Nanobody substitutions against a YCII-related domain

A methionine projects from a helix of the target, a YCII-related domain-containing protein from Pseudomonadota, and side chains from all three binding loops (CDRs) of a 125-residue nanobody gather around it. The structures here are models, and every verdict on binding comes from a computed score of the interface, not from a measurement.

Target sequence: MKYLILIYGAESDWADLSPERAAEIMGAYGAYTEKLQAAGVFVAGDELDAVATAKSVRGVGGTQVVDGPFVDTKESLGGYYLIECATEAEALNWAKQAPTMLHGGGVELRPVMVR

Starting nanobody: QVQLVETGGGLVQAGGSLRLSCAASGRTSSPKVMAWFRQAPGTEREFVALIYFFGKGEYADSVKGRFVISRDNDKNMAYLQMNSLKSEDTAIYYCGARLSLMGGPPGSPGGVDYWGQGTQVTVSS

Predicted complex (target, then binder):
């Protein structure tokens, strides 16, 4: 089964990163990504651009285009992984290992619908 | 989209020096990491050096003490000063840019978001 690991955080926490913390975060995500790949569960993953670059499309026929994220919250979606593994328990274990404690926020684990 | 263009490659005698340049364009934000990799015929692309946006450099053991990486964030440029060149340094040198905090390990090919086309460095005896 496939699962999304959705990375959330407050962008203000990113703006104040020290050089040492930024390097630490890059290393931790590097190690996490490599672990997913070595275990054979990595499908895709990437970091999203700043929330300010988001556009939301609403209305019938997509007639309303609004600057900003669909939901205006303190913690916004900043990145994702798509993983494929045998069980939800395994997927949850991977979600718990995401290095969000280095920058705050957290992750949402969302199963991809099986067709 | 980021485009990377390497310059400064060429032919040099052993013991000589070259300075490689890499220009990043296409986005206004400076890459979080700029890196150099190299590839000799019949080998995998190998890490040479990287530099974080805050100026800290890291080097492969094989080039430590001979190569110096630097960058100019205002110009989105990275530079590799290669001194005391050896025939073993002959390779195509690739510039890489990392824009994101997430990704593969810094200093691995998987940690690079965008690659340049490469520039040839040939060290003759």
């Amino acid at each position: 089964m496939k699962y999304l690991i959705l990375i959330y955080g407050a962008e203000s926490d990113w703006a104040d990163l020290s050089p040492e913390r930024a390097a630490e975060i890059m290393g931790a995500y590097g190690a996490y990504t490599e672990k997913l790949q070595a275990a054979g569960v990595f499908v895709a993953g990437d970091e999203l651009d700043a929330v300010a670059t988001a556009k939301s499309v609403r209305g019938v026929g997509g007639t309303q285009v609004v600057d900003g994220p669909f939901v205006d919250t303190k913690e916004s979606l900043g990145g994702y992984y798509l993983i494929e593994c045998a069980t939800e328990a395994e997927a949850l274990n991977w979600a718990k290992q995401a290095p969000t404690m280095l920058h705050g926020g957290g992750v949402e684990l969302r199963p991809v619908m099986v067709r | 989209q980021v485009q990377l263009v390497e310059t400064g490659g060429g032919l040099v005698q052993a013991g000589g020096s070259l300075r490689l340049s890499c220009a990043a364009s296409g986005r206004t934000s400076s890459p979080k990491v700029m890196a150099w990799f190299r590839q000799a015929p019949g080998t995998e692309r190998e890490f040479v050096a990287l530099i974080y946006f805050f100026g800290k450099g890291e080097y492969a053991d094989s080039v430590k003490g001979r190569f110096v990486i630097s960058r100019d964030n205002d110009k989105n440029m990275a530079y590799l000063q290669m001194n005391s060149l050896k025939s073993e340094d002959t390779a195509i040198y690739y510039c890489g840019a990392r824009l994101s905090l997430m990704g593969g390990p810094p200093g691995s090919p998987g940690g690079v978001d965008y690659w340049g086309q490469g520039t040839q460095v040939t060290v003759s005896s």

Numbering runs sequentially along each chain, without an antibody scheme. The methionine is the target's M26, touched by the binder's K32 and V33 in CDR1, Y52 in CDR2, and L101 and P106 in CDR3. CDR3 also reaches the target's strands around E47, while the binder's R27 forms a salt bridge with the target's D49. Each trial alters the parent sequence, meaning the best nanobody so far.

Trial 1 combines S100->A and L101->W in CDR3 and is predicted to improve binding. A100 rests against the target's E47 as serine did. Tryptophan keeps leucine's backbone hydrogen bond to E47 and its contacts with the target's W14, I25 and M26, and extends to L17, A22 and E47. Broader coverage of a largely hydrophobic patch may explain the gain, although the two substitutions are not separated. Both enter the parent sequence.

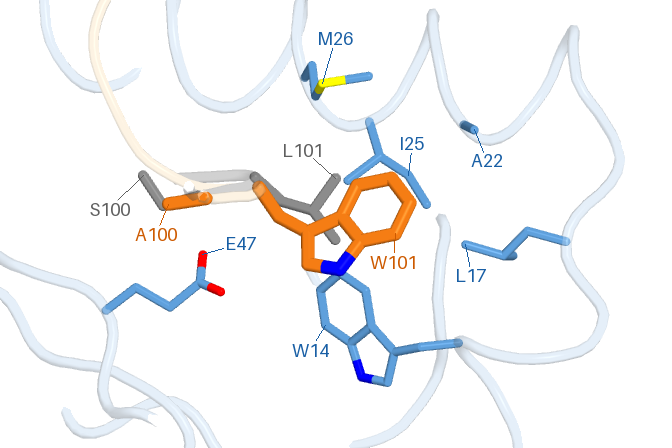
L101->W and S100->A near the target's W14, I25, M26 and E47, with old side chains gray, new ones orange and target residues blue. The close-ups each come from a single predicted structure, whose polar contacts are dashed; some don't hold up in repeat predictions, and the text doesn't count them.

Trial 2, W101->F with M102->Y, is computed to be strongly unfavorable. In the parent sequence, M102 lies among the target's I7, Y29, D46, E47 and Y81, and its backbone hydrogen-bonds to E47. A rigid tyrosine may not fit where flexible methionine does, but the variant has no reliable model, and the smaller ring at 101 could also contribute.

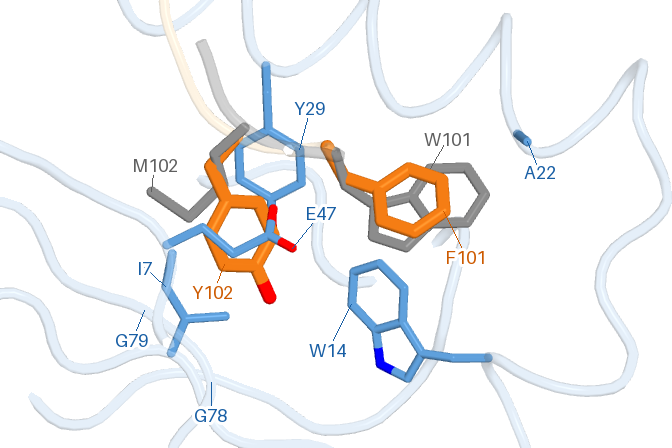
M102->Y and W101->F with the target's I7, W14, Y29 and E47.

In trial 3, M102->L and G103->F together are predicted to diminish binding sharply. The binder's G103 sits close enough to the target's helix for a backbone-to-backbone hydrogen bond with G30. A ring could crowd that approach, and branched leucine could fit poorly in methionine's place. With no dependable pose, both remain conjectures.

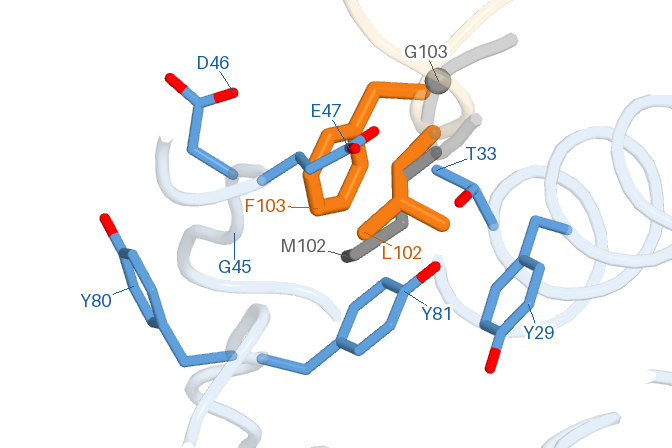
M102->L and G103->F with the target's Y29, T33, E47 and Y81.

Trial 4 makes the CDR2 substitution F54->Y, which is inferior by the score. Phenylalanine lies against the target's P19, A22 and A23. Tyrosine keeps P19 and A22 and adds a hydrogen bond to the P19 backbone, but loses A23. A new hydrogen bond need not be a net gain, since its partners must give up bonds to water.

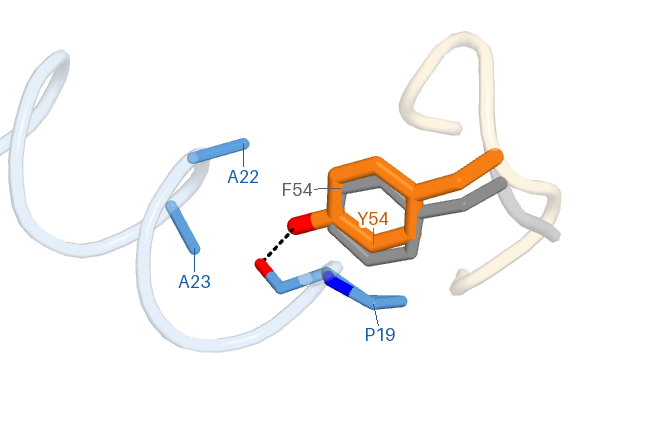
F54->Y beside the target's P19, A22 and A23.

Trial 5 tries F54->V and is predicted to impair binding. Valine reaches only the target's P19, leaving A22 and A23, while the binder's R98 picks up a contact with M26. The lost contacts may matter in this setting, though they do not establish what the position requires. F54 stays.

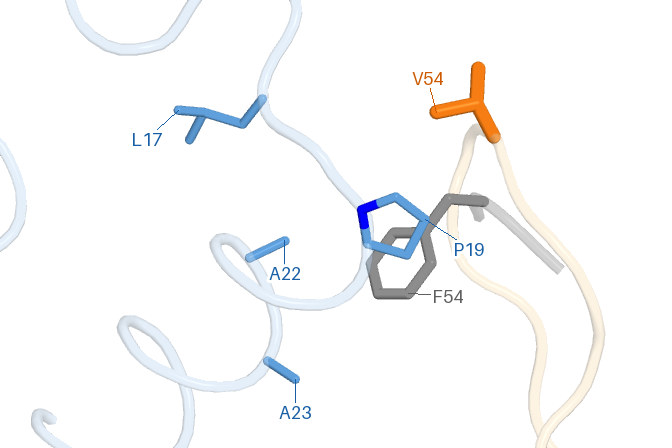
F54->V with the target's L17, P19, A22 and A23.

With P106->G in CDR3, trial 6 is computed to be highly unfavorable, and its pose is uncertain. Proline touches the target's M26 and restricts the loop's backbone. Glycine removes the side chain and frees the backbone, so the loss plausibly involves both packing and loop shape.

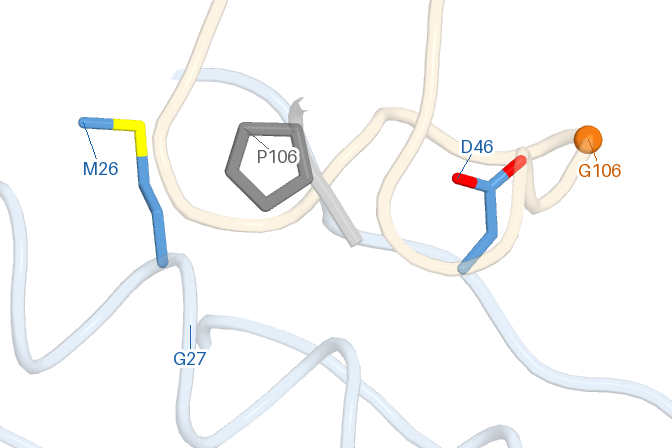
P106->G, laid onto the earlier design's pose, with the target's M26, G27 and D46.

Trial 7, Y52->G in CDR2, is far inferior by the score. The tyrosine covers the target's A23 and M26, and without it no convincing complex emerges. Its ring probably helps shield this nonpolar stretch of helix, and it may also support the neighboring binder loops.

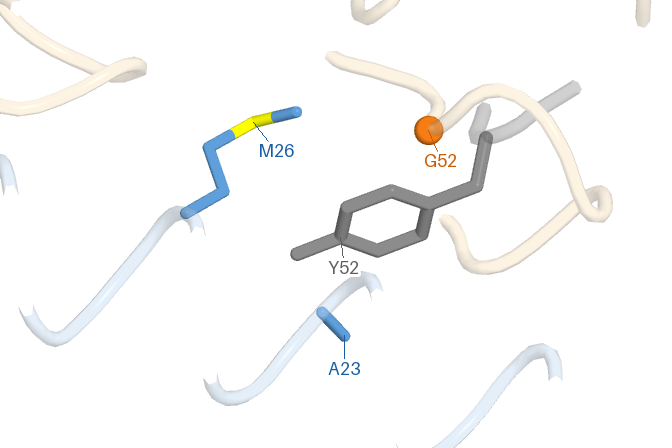
Y52->G beside the target's A23 and M26.

Trial 8 pairs W101->L with G103->L and is predicted to impair binding severely. No trustworthy pose results. Leucine at 101 already sat against the target's W14, I25 and M26 in the starting design, so suspicion falls mainly on 103, where a side chain may obstruct glycine's close approach to the target's G30.

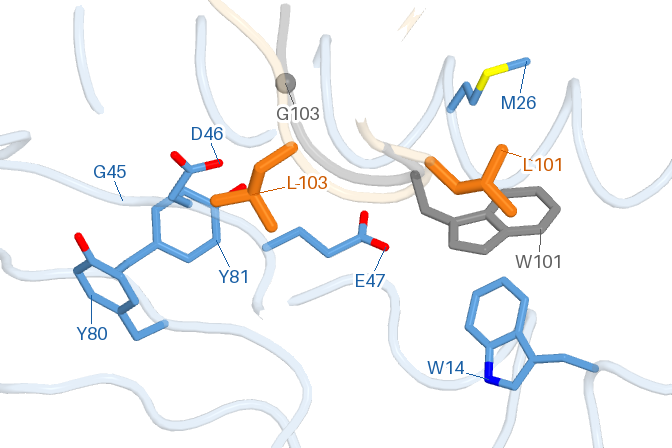
W101->L and G103->L with the target's W14, M26, E47 and Y81.

Trial 9 introduces G104->F in CDR3 and is predicted to boost binding. Glycine only grazes the target's G30, whereas phenylalanine lies against T33, E34 and Q37 on the helix and F42 in a loop. The ring appears to fill unused space, meeting another aromatic ring and the carbon portions of polar side chains. F104 joins the parent sequence.

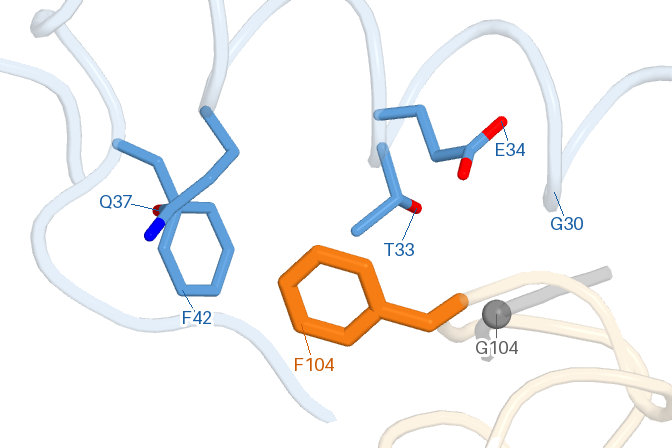
G104->F among the target's G30, T33, E34, Q37 and F42.

Trial 10, G103->I with F104->W, is computed to be very unfavorable. Isoleucine keeps a backbone hydrogen bond to the target's T33 and gains contacts with G45, D46 and Y81, but the bond to G30 disappears. Tryptophan touches only the target's F42. The binder's K32 also loses M26, W101 its packing against E47, and M102 its contact with D46. These scattered losses suggest that the added bulk displaces the loop, though neither substitution can be blamed alone.

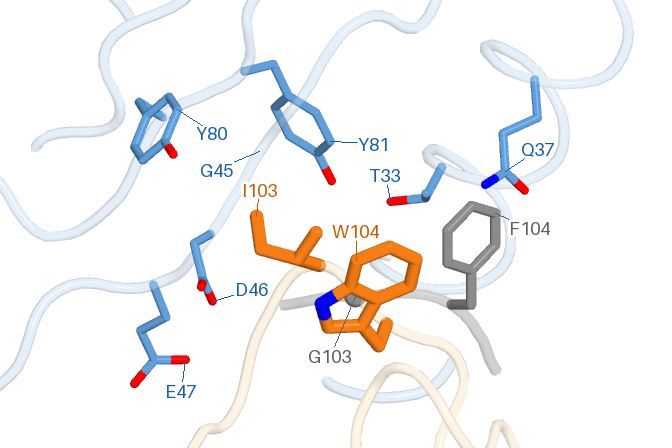
G103->I and F104->W with the target's T33, Q37, D46 and Y81.

In trial 11, F54->I plus A100->D is predicted to diminish binding greatly, leaving no credible pose. The binder's A100 rests against the target's E47, so aspartate would bring two negative charges together. Repulsion is a reasonable inference, but the simultaneous loss of the ring beside the target's P19, A22 and A23 clouds it.

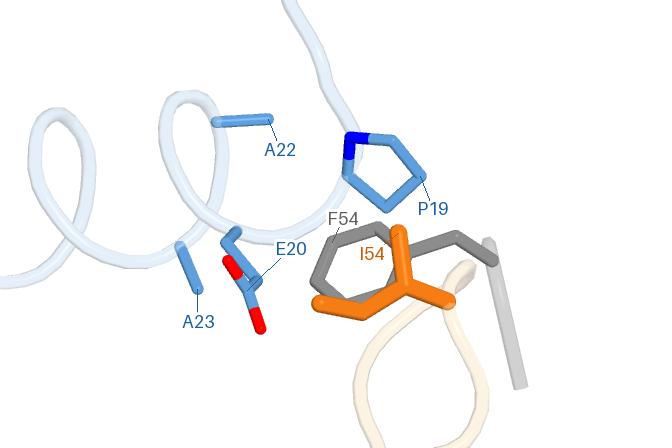
F54->I with the target's P19, E20, A22 and A23.

Trial 12 makes K32->R in CDR1 and is inferior by the score. Arginine touches the target's M26 as lysine does and adds a salt bridge to E47. The contacts do not explain the decline, and lysine stays despite the attractive-looking charge pair.

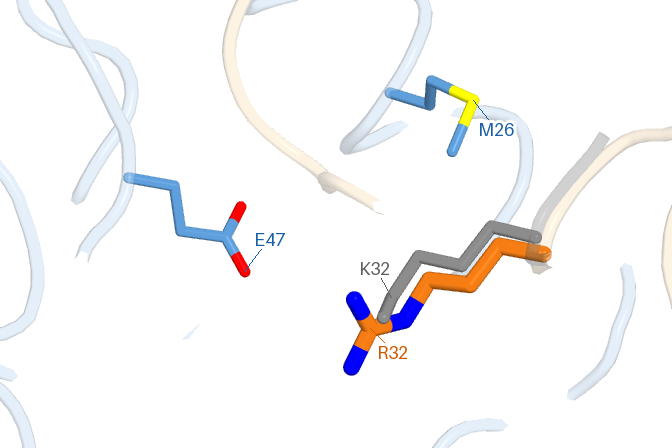
K32->R beside the target's M26 and E47.

Trial 13 joins F54->Y to M102->E and is computed to be strongly unfavorable, with no reliable placement on the target. Glutamate would put a negative charge among the target's I7, Y29 and Y81, next to the acidic D46 and E47. Since F54->Y alone cost less in an earlier parent sequence, the glutamate is the likelier main cause.

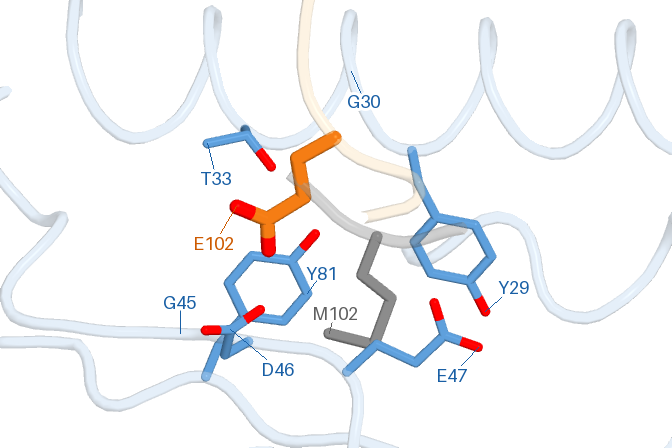
M102->E with the target's Y29, D46, E47 and Y81.

Trial 14, W101->I with G107->E in CDR3, is predicted to improve binding. Isoleucine keeps the target's W14 and M26 and the backbone bond to E47. It gains I25 and gives up L17, A22 and the packing against E47. Position 107 makes no steady target contact before or after. Elsewhere, the binder's F54 trades A22 for E20, and R98 meets M26 as Y52 leaves it. A compact hydrophobe evidently can serve at 101, but the gain cannot be assigned to either substitution. Both carry forward.

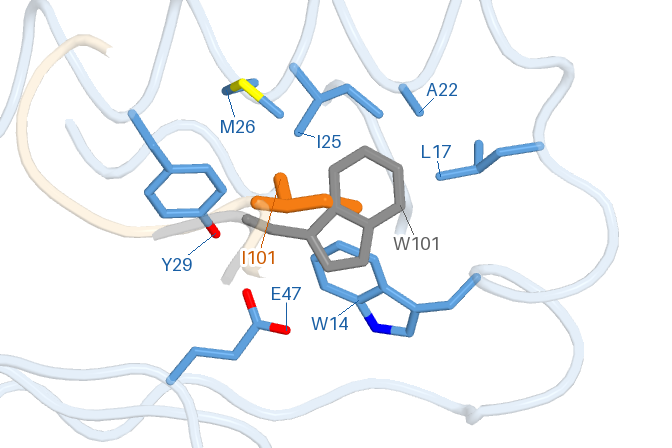
W101->I with the target's W14, I25, M26 and E47.

Trial 15 combines V33->Y in CDR1 with G103->N and is far inferior by the score. In the parent sequence, V33 touches the target's M26 and the G103 backbone hydrogen-bonds to T33. Both replacements add volume where the chains already meet, so crowding is plausible, but the pose is too uncertain to locate it.

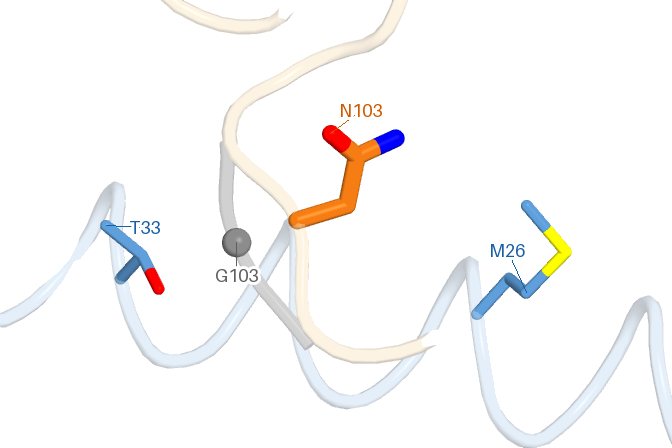
G103->N with the target's M26 and T33.

Trial 16 brings together F54->H and P105->R and is predicted to impair binding substantially. Histidine keeps the target's P19 but loses E20 and A23. In CDR3, proline lies against the target's G30 and E34, while arginine touches G30 and A31 and forms a salt bridge with E34. Losing proline's rigidity may outweigh that exposed charge pair, although histidine could share the cost.

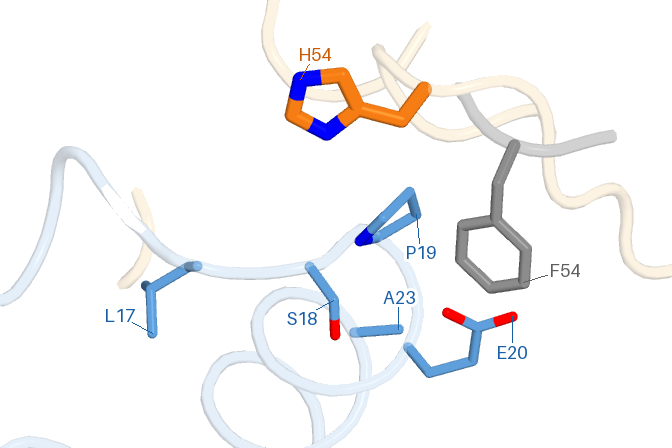
F54->H with the target's L17, P19, E20 and A23.

In trial 17, F104->T is computed to be highly unfavorable and yields no dependable complex. Threonine is probably too short to span the target's T33, Q37 and F42 as the ring does. Glycine here did allow a pose in earlier designs, so threonine's branching close to the backbone may disturb the loop as well.

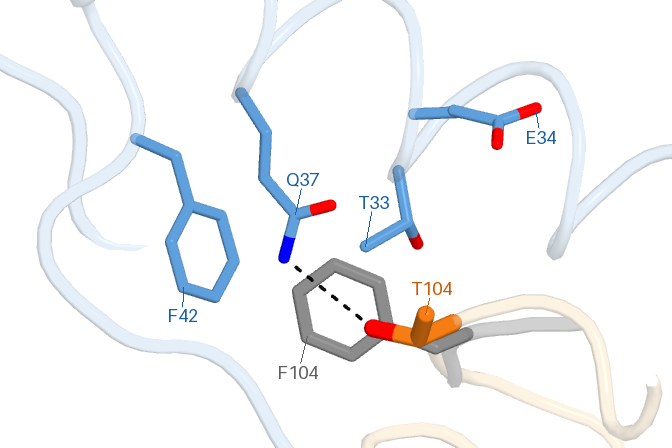
F104->T with the target's T33, E34, Q37 and F42.

Trial 18, F54->S, is predicted to leave binding about unchanged. Serine only brushes the target's P19 and E20, where phenylalanine rests against both and A23. The ring thus seems dispensable in this parent sequence. The contacts do not explain why serine is tolerated when tyrosine and valine were not, though those were tested in a different background. F54 is retained.

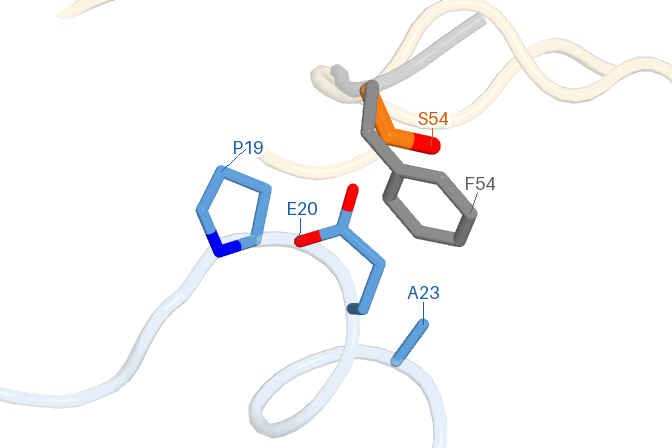
F54->S beside the target's P19, E20 and A23.

Trial 19 makes F53->S in CDR2 and is superior by the score. Phenylalanine by now touches only the target's P19, and serine hardly reaches it. No new contact accounts for the gain; a small polar residue may simply suit this edge of the interface better than a large hydrophobic ring. S53 is kept.

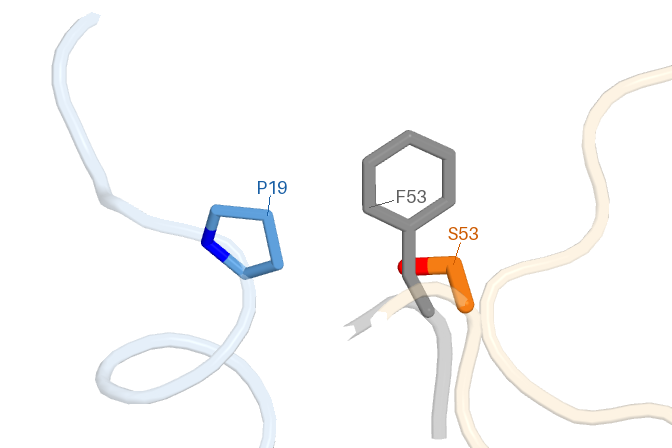
F53->S beside the target's P19.

The best design overall carries F53->S, S100->A, L101->I, G104->F and G107->E. It is predicted to bind far better than the starting nanobody, with a confidently modelled interface.

Final nanobody: QVQLVETGGGLVQAGGSLRLSCAASGRTSSPKVMAWFRQAPGTEREFVALIYSFGKGEYADSVKGRFVISRDNDKNMAYLQMNSLKSEDTAIYYCGARLAIMGFPPESPGGVDYWGQGTQVTVSS

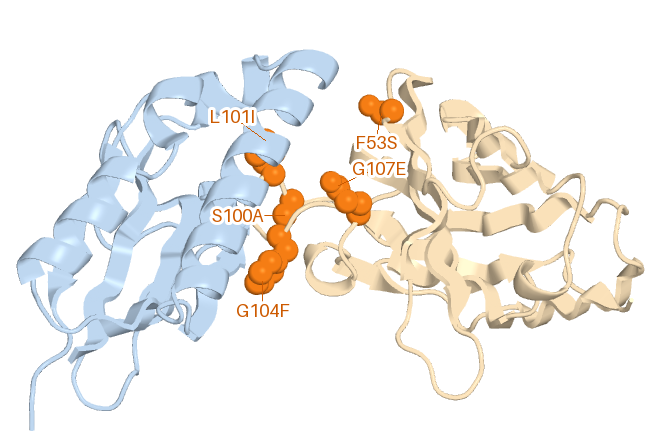
The whole final complex, with the target pale blue, the binder pale orange and side chains that differ from the start as orange spheres.

Against this target, the predictions favor a closely fitted, mostly hydrophobic CDR3. Binder position 101 takes a hydrophobe against the target's W14, I25 and M26, with isoleucine in the best design. Methionine at 102 reaches among the target's I7, Y29 and Y81, and the backbones of both binder residues hydrogen-bond to E47. Glycine at 103 allows backbone bonds to the target's G30 and T33. Every replacement at 102 or 103 fares much worse, although each comes with a second substitution. Phenylalanine at 104, against the target's T33, Q37 and F42, is the clearest isolated gain from new packing.

Around that core, the predictions favor keeping the binder's Y52 against the target's A23 and P106 against M26, with weaker evidence for V33, P105 and a small uncharged residue at 100. They prefer lysine to arginine at 32 and serine to phenylalanine at 53, while phenylalanine and serine do about equally well at 54. They argue against bulk at 103, acidic side chains near the target's D46 and E47, glycine at 52 or 106, and threonine at 104. They also caution against choosing a substitution merely because it adds a hydrogen bond or salt bridge.